User: The target is a YodC family protein from Aeromonas: MSNYSVGDVVRLKSGGPMMTVTGRNYDNNCVCAWFDQMKEFSAIYPDAALYSEAQVQAQVQAQAERDREEMRRLSASLNDY

The starting antibody Fv, with VH and VL each numbered sequentially, is: VH: EVQLVESGGGLVQPGGSLRLSCAASGFTFSSSMIHWVRQAPGKGLEWVASINLYNGNTYYADSVKGRFTISADTSKNTAYLQMNSLRAEDTAVYYCARSGSYYTSGLYFDYWGQGTLVTVSS VL: DIQMTQSPSSLSASVGDRVTITCRASQSILNFLAWYQQKPGKAPKLLIYSASTLESGVPSRFSGSRSGTDFTLTISSLQPEDFATYYCQQSLATPDSFFTFGQGTKVEIK

Predicted starting complex, target first:
Amino acid sequence: MSNYSVGDVVRLKSGGPMMTVTGRNYDNNCVCAWFDQMKEFSAIYPDAALYSEAQVQAQVQAQAERDREEMRRLSASLNDY
Amino acid sequence: EVQLVESGGGLVQPGGSLRLSCAASGFTFSSSMIHWVRQAPGKGLEWVASINLYNGNTYYADSVKGRFTISADTSKNTAYLQMNSLRAEDTAVYYCARSGSYYTSGLYFDYWGQGTLVTVSS
Amino acid sequence: DIQMTQSPSSLSASVGDRVTITCRASQSILNFLAWYQQKPGKAPKLLIYSASTLESGVPSRFSGSRSGTDFTLTISSLQPEDFATYYCQQSLATPDSFFTFGQGTKVEIK
Repeated sequence: MSNYSVGDVVRLKSGGPMMTVTGRNYDNNCVCAWFDQMKEFSAIYPDAALYSEAQVQAQVQAQAERDREEMRRLSASLNDY
Repeated sequence: EVQLVESGGGLVQPGGSLRLSCAASGFTFSSSMIHWVRQAPGKGLEWVASINLYNGNTYYADSVKGRFTISADTSKNTAYLQMNSLRAEDTAVYYCARSGSYYTSGLYFDYWGQGTLVTVSS
Repeated sequence: DIQMTQSPSSLSASVGDRVTITCRASQSILNFLAWYQQKPGKAPKLLIYSASTLESGVPSRFSGSRSGTDFTLTISSLQPEDFATYYCQQSLATPDSFFTFGQGTKVEIK
């Protein structure tokens, strides 16, 4: 059903800025708004196209852990030569 | 090419009924919304009713709620406007118009038919 | 309900003139506004959506802008085919406020 409420912070699954849910349209899609350099932008997205702020944070942490592991592997490899 | 063709307009007495048709071609009908927008002689545009063909939901302006019914037959790619209890103020050219059933950029009417005239007069 | 107030109701202009038409929303509609052109005896034609995005095939002399709840359609150099009536339409379509058109602006030959 409706995964997001007014005031929730979300991001497109494909990337881009964090957006605030300001309401819903007639078809129950999220009306999203955000600012870039003091300009206001807006668009309408279905819930299925969005990650929650918690989901975005979890993905950022997972990627940071993979990056740290890759740097450990590279450092170990260079030290062997 | 996208085509929308209205039919069924005519002269009718107050209190009468009329059914308009909007025959569609050139696009995926079942994933669209169809809208009726009217224009009284010499006046501006007024939204009347809409149907979302993907989910079947219907929407009506307050001025027609309870008197008009929008419907569709997807096997014929045709939307209908059943108009009951007609009043003189319903006299207008009735356009059907299309939008997608889903929009990131809002709900706007990207294609319109030619219109059909409905005259409600004694 | 959201009301769209369009001004002026009519204007007279010459070919080559810069023409500006204004539409004001009674409450925020963000950038969800469309502009239509209608010639006598014809259906409306979409010009602009999302306040400033030109529909495919619309000449670049047409432009749209937004300042808060005030929206502007500009024709930079009026052509003979641009004499028509122009309508704005709020396209946000919330559950409490569906479609609303401005009352129209007629652009006539001077």

Model: Every structure and binding change here is a computational prediction, not an observation.

User: Does the VH Tyr103Leu/VL Phe32Thr/VL Thr94Ser variant hold on to the target more tightly?

Model: Seemingly not; its predicted grip loosens. VL Phe32 lies across target Ser42, Ala43 and Ile44, while the other two positions only graze the target. The variant cannot be placed reliably, but a small threonine probably covers that strand less well. The starting design stays.

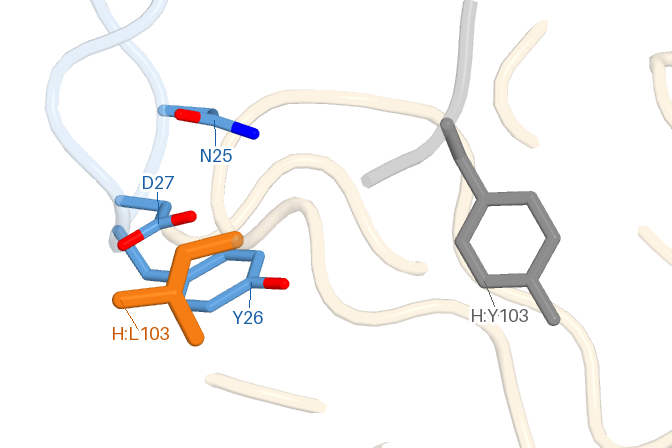
VH Tyr103Leu is overlaid on the earlier pose near target Asn25, Tyr26 and Asp27, with the old side chain gray, the new orange and the target blue. These views use one predicted model apiece and draw its polar contacts as dashes; the discussion ignores those that don't recur across predictions.

User: Would VH Tyr59Leu/VH Gly106Tyr/VL Phe32Leu bind more weakly than the starting design, or more strongly?

Model: More weakly, the prediction says, so it is dropped. It removes two rings: VH Tyr59 against target Tyr26, and VL Phe32 against the strand. It also adds bulk at VH Gly106, beside target Ile44. Any of these could hurt, and the new contacts are uncertain.

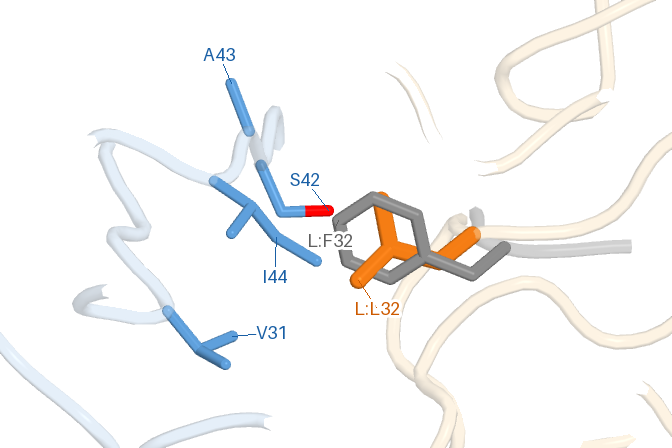
VL Phe32Leu is shown with target Val31, Ser42, Ala43 and Ile44.

User: Is binding lower or higher after VH Tyr102Phe/VL Ala93Gly?

Model: Higher, as modelled, making this the best design so far. VH 102 goes from brushing target Asn29 and Ile44 to having no lasting contact. VL Gly93 loses alanine's packing against target Tyr26 but keeps the backbone hydrogen bond, and VL Phe99 now meets that tyrosine. Removing the methyl may let the loop settle differently, though neither change is tested alone.

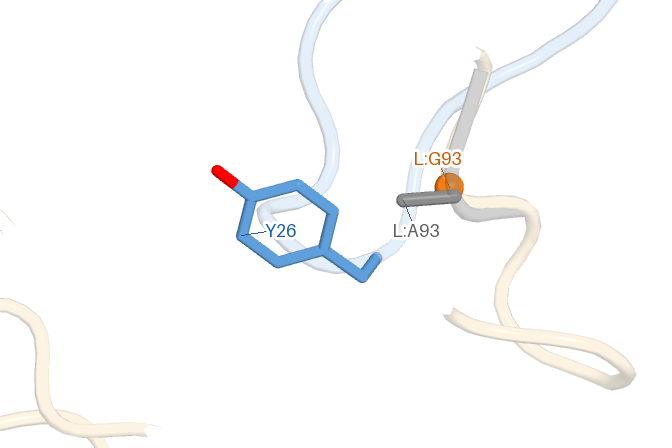
VL Ala93Gly is shown with target Tyr26.

User: Does adding VH Asn55Glu/VL Asn31His to that design tighten its hold?

Model: Seemingly not; the computed hold loosens greatly, and the changes are discarded. VH Asn55 hydrogen-bonds to target Asp27, and VL Asn31 to the backbone of target Glu40. No dependable pose emerges afterward. Both bonds are at risk, and glutamate may repel the aspartate.

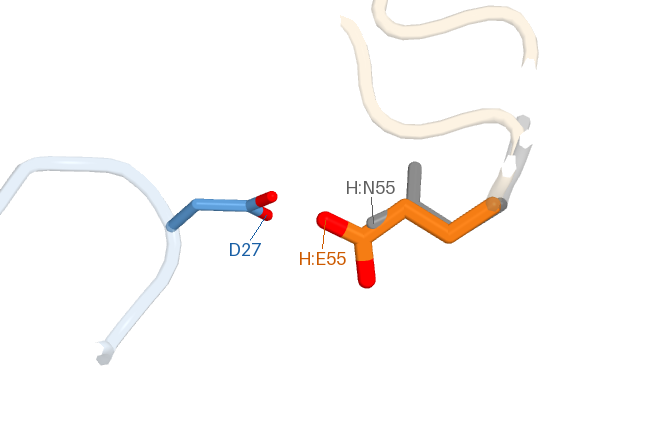
VH Asn55Glu is overlaid on the earlier pose beside target Asp27.

User: Would VH Leu107Trp/VL Phe32Trp bind more weakly than the best design so far, or more strongly?

Model: Far more weakly, by prediction, so neither is kept. VH Leu107 already rests against target Tyr26, and VL Phe32 against target Ser42 through Ile44. Tryptophans may be too large for these spaces, but the variant's placement is too uncertain to confirm crowding.

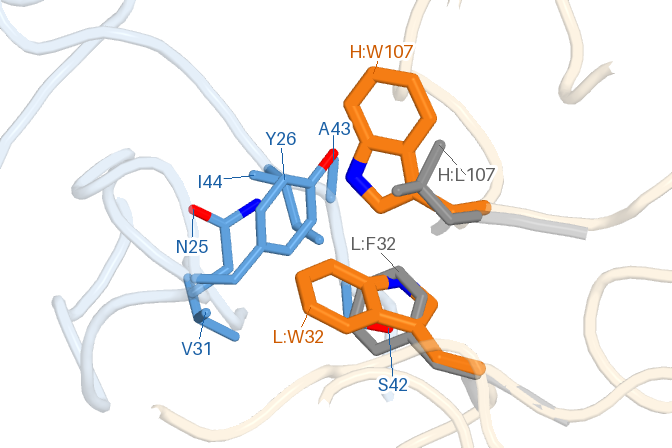
VH Leu107Trp/VL Phe32Trp is overlaid on the earlier pose near target Tyr26 and Ser42 through Ile44.

User: Is binding lower or higher after VH Met33Phe/VH Tyr103Thr/VL Asn31Met?

Model: Lower, in the model, and the variant is set aside. A rigid ring replaces the flexible VH Met33 against target Tyr26, and methionine at VL 31 cannot reproduce asparagine's hydrogen bonding to target Glu40. VH Tyr103 has only marginal contacts to lose. Without a trustworthy new pose, the cause stays open.

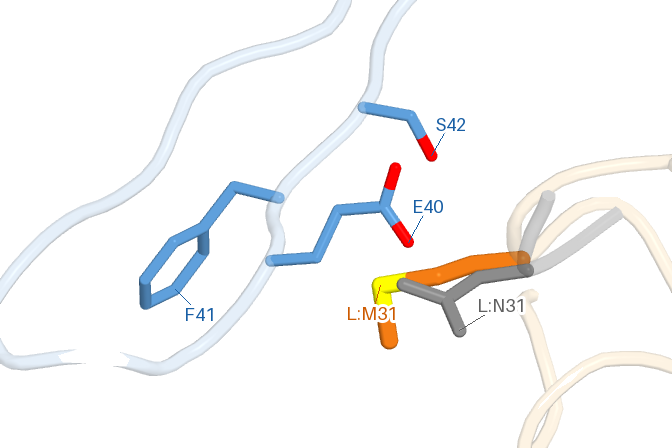
VL Asn31Met is shown with target Glu40, Phe41 and Ser42.

User: Does the VH Met33Tyr/VL Phe99Tyr variant hold on more tightly?

Model: Seemingly not; its modelled grip loosens, so it is dropped. Both positions still lie against target Tyr26. VH Tyr33 adds packing and a hydrogen bond with target Asp27, VL Tyr99 hydrogen-bonds to target Tyr26, and VH Tyr103 reaches target Pro46. These added contacts do not explain the loss.

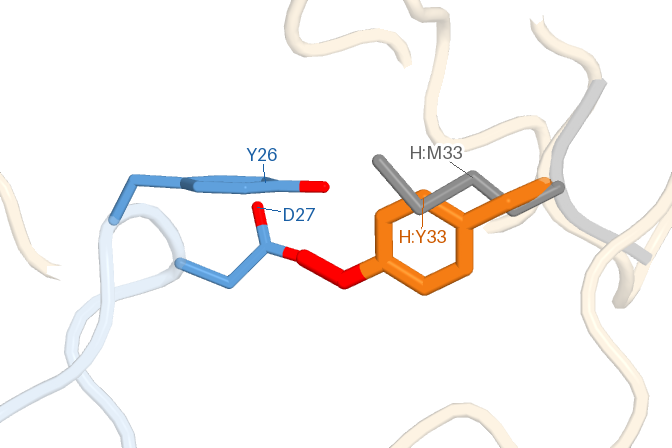
VH Met33Tyr is shown with target Tyr26 and Asp27.

User: Would VH Met33Glu/VH Tyr108Lys/VL Phe99Pro make binding weaker or stronger?

Model: Much stronger, as predicted, and this becomes the best design so far. VH Glu33 keeps the packing against target Tyr26 and adds a hydrogen bond to it, despite the like charge of target Asp27 nearby. VL Pro99 still touches that tyrosine, while VH 108 has no stable contact before or after.

The backbone bond to target Tyr26 moves from VL Gly93 to VL Leu92, which also gains packing against target Asn25 and Ile44 as VL Pro95 leaves that asparagine. The gain may reflect this loop rearrangement as well as the glutamate, so no single change earns the credit.

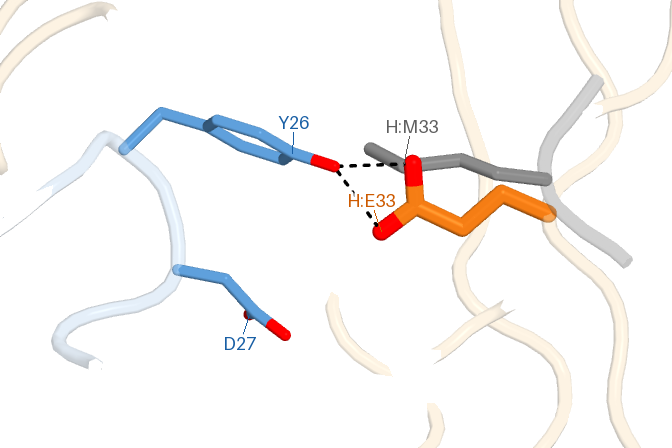
VH Met33Glu is shown with target Tyr26 and Asp27.

User: From there, is binding lower or higher after VH Asn55Tyr/VL Leu92Glu/VL Ser97Thr?

Model: Much lower, by computation, so none carries forward. VL Leu92 sits against target Asn25, Val31 and Ile44, a largely nonpolar patch likely to disfavor a charge. Replacing VH Asn55 also endangers its bond to target Asp27, whereas VL Ser97 only skims target Tyr26. The new arrangement is unresolved.

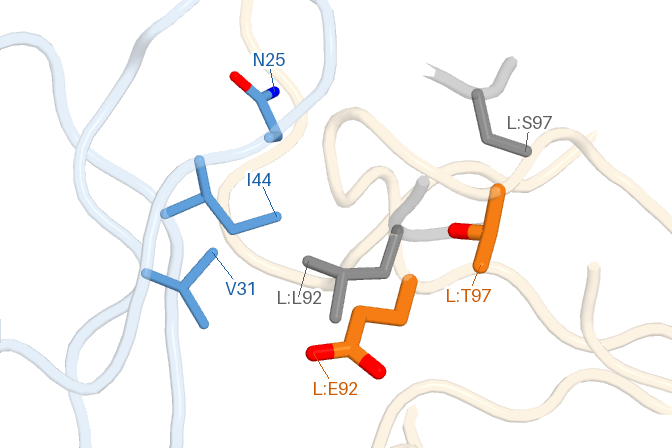
VL Leu92Glu/VL Ser97Thr is shown with target Asn25, Val31 and Ile44.

User: Does the VH Gly106Val/VL Phe98Gly variant grip more tightly?

Model: Seemingly not; its predicted hold weakens, and it is dropped. VL 98 loses its contact with target Tyr26, while VH 106 still only brushes target Ile44. VH Ser105 gains hydrogen bonds to target Asn25 and Asn29, but VH Glu33 loses its packing, and VH Asn57 and Thr104 lose their bonds to target Asp27 and Ile44, respectively. Removing the ring plausibly opens the pocket around target Tyr26.

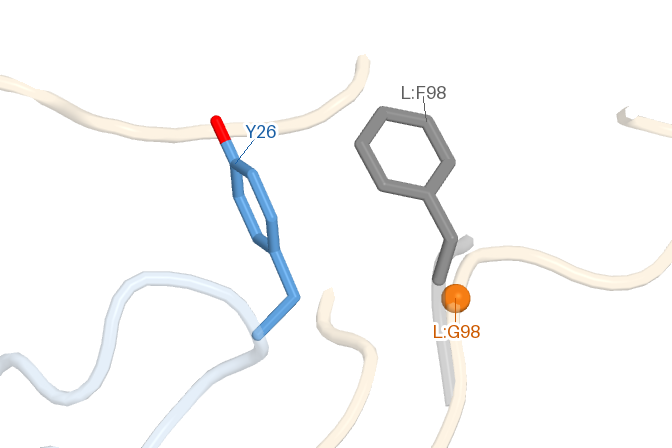
VL Phe98Gly is shown with target Tyr26.

User: Would VH Asn57Trp/VH Thr104Leu bind more weakly or more strongly?

Model: Far more weakly, the model suggests, so neither stays. VH Asn57 hydrogen-bonds to target Asp27, while VH Thr104 pairs backbones with target Ile44 and leans on target Tyr45. The variant has no credible pose. Tryptophan may spoil the small polar contact; leucine could in principle keep the backbone bond, though its side chain may fit poorly.

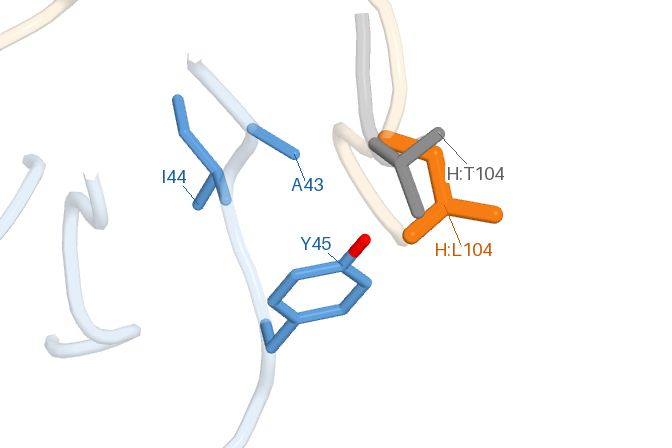
VH Thr104Leu is shown with target Ala43, Ile44 and Tyr45.

User: Is binding lower or higher after VH Phe102Tyr/VH Leu107Ser/VL Ser97Leu?

Model: Neither; predicted binding is essentially the same, and the best design so far stands. Where VH Phe102 hardly reaches target Asn29, tyrosine hydrogen-bonds to target Asp27 and Asn29 and contacts Tyr26 and Ile44. VH 107 still rests on target Tyr26, and VL 97 still grazes it. However, VH Thr104 loses both its contacts and VL Leu92 leaves target Asn25, perhaps cancelling the gains.

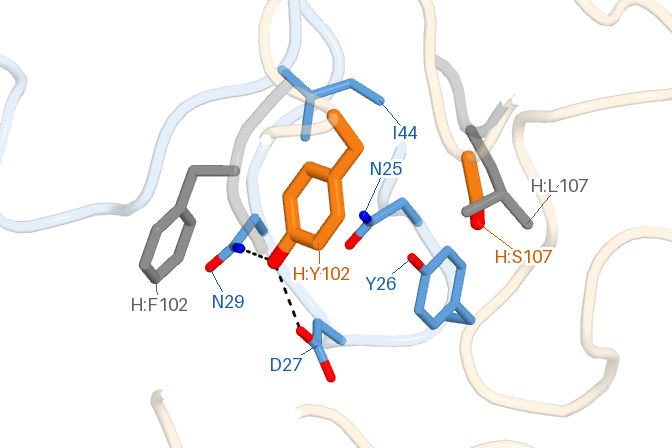
VH Phe102Tyr/VH Leu107Ser is shown near target Tyr26, Asp27, Asn29 and Ile44, with the old binder overlaid on the new pose.

User: Does VH Ser101Arg/VH Gly106Leu/VH Leu107Phe give a tighter hold?

Model: Seemingly not; the computed grip loosens sharply, and the variant is discarded. Beforehand, VH Ser101 makes no persistent contact, VH Gly106 skims target Ile44, and VH Leu107 presses against target Tyr26. Three larger side chains may crowd or reshape this loop, although no reliable structure shows how.

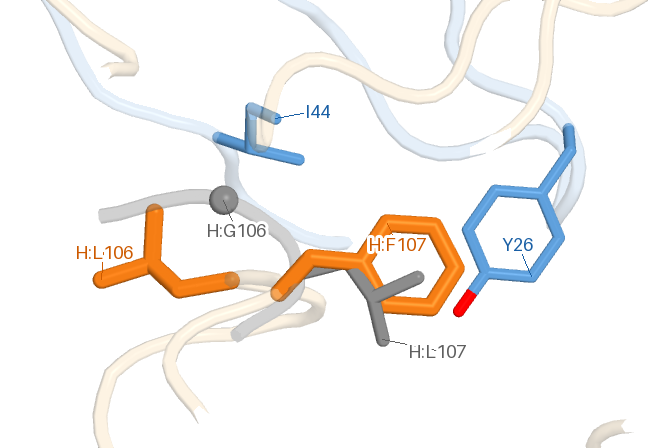
VH Gly106Leu/VH Leu107Phe is shown with target Tyr26 and Ile44.

User: Would VH Gly106Phe/VL Phe32Met bind more weakly or more strongly?

Model: Much weaker binding is expected, so both are left behind. VL Met32 touches the same three strand residues as phenylalanine, but VH 106 loses its faint contact with target Ile44. That isoleucine also loses its backbone bond to VH Thr104 and its packing with VL Leu92. Replacing glycine may distort the loop, since the variant with VH Val106 loses the same bond.

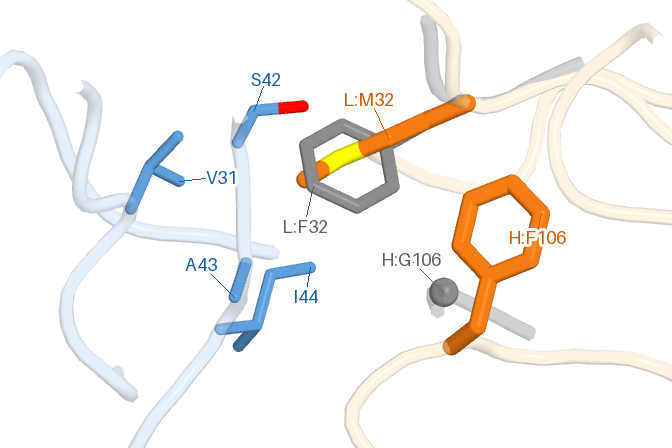
VH Gly106Phe/VL Phe32Met is shown with target Val31, Ser42, Ala43 and Ile44.

User: Is binding lower or higher after VH Phe102Tyr/VH Thr104Lys/VL Leu30His?

Model: Higher, by prediction, and all three are kept. VH 102, previously almost unengaged, now hydrogen-bonds to the backbone of target Ile44 and lies along Ile44, Tyr45 and Pro46. VH Lys104 preserves threonine's backbone bond and its contact with target Tyr45. VL His30 retains leucine's packing against target Ser42, adds target Thr22, and hydrogen-bonds to both Thr22 and Glu40.

Histidine seems suited to this polar patch. The earlier variant containing VH Phe102Tyr only ties, so the company that change keeps appears to matter.

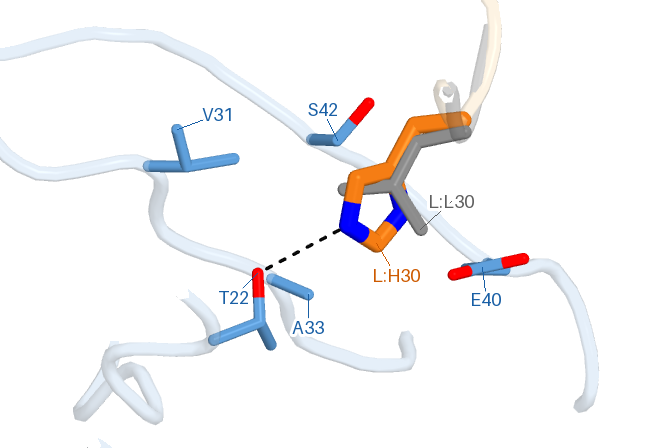
VL Leu30His is shown with target Thr22, Glu40 and Ser42.

User: Which design is best overall?

Model: The best carries VH Met33Glu/VH Thr104Lys/VH Tyr108Lys/VL Leu30His/VL Ala93Gly/VL Phe99Pro, with VH 102 back at its original tyrosine. Its predicted binding is far better than the starting design's, with moderate confidence in the modelled interface.

Its sequence is: VH: EVQLVESGGGLVQPGGSLRLSCAASGFTFSSSEIHWVRQAPGKGLEWVASINLYNGNTYYADSVKGRFTISADTSKNTAYLQMNSLRAEDTAVYYCARSGSYYKSGLKFDYWGQGTLVTVSS VL: DIQMTQSPSSLSASVGDRVTITCRASQSIHNFLAWYQQKPGKAPKLLIYSASTLESGVPSRFSGSRSGTDFTLTISSLQPEDFATYYCQQSLGTPDSFPTFGQGTKVEIK

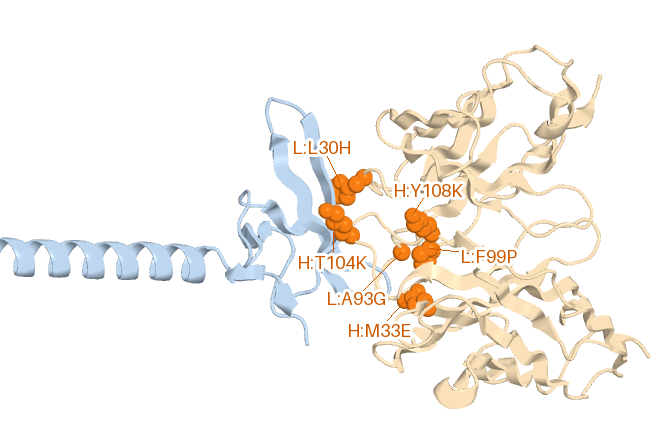
The final complex shows the target in pale blue, the binder in pale orange and the side chains that differ from the start as orange spheres.

User: What does this target want from a binder?

Model: The predictions favor enclosing target Tyr26 with VH Tyr59 and Leu107 and VL Phe98 and Pro99, plus hydrogen bonds from VH Glu33 and the VL Leu92 backbone. Next door, target Asp27 suits neutral hydrogen-bond donors: VH Asn55, Asn57 and Tyr59.

Along target Ser42 through Pro46, they favor phenylalanine at VL 32, nonpolar leucine at VL 92, tyrosine at VH 102, and backbone pairing from threonine or lysine at VH 104. The polar edge at target Thr22, Glu40 and Ser42 suits VL His30 and Asn31, with VL Arg66 forming a salt bridge to the glutamate.

They disfavor replacing VL Phe32, VH Asn55 or VH Gly106, putting aromatic rings at VH 33 or 107, placing an acid at VL 92, and stripping the ring from VL 98. Because every variant combines changes, these preferences are inferences, and extra contacts alone do not ensure better predicted binding.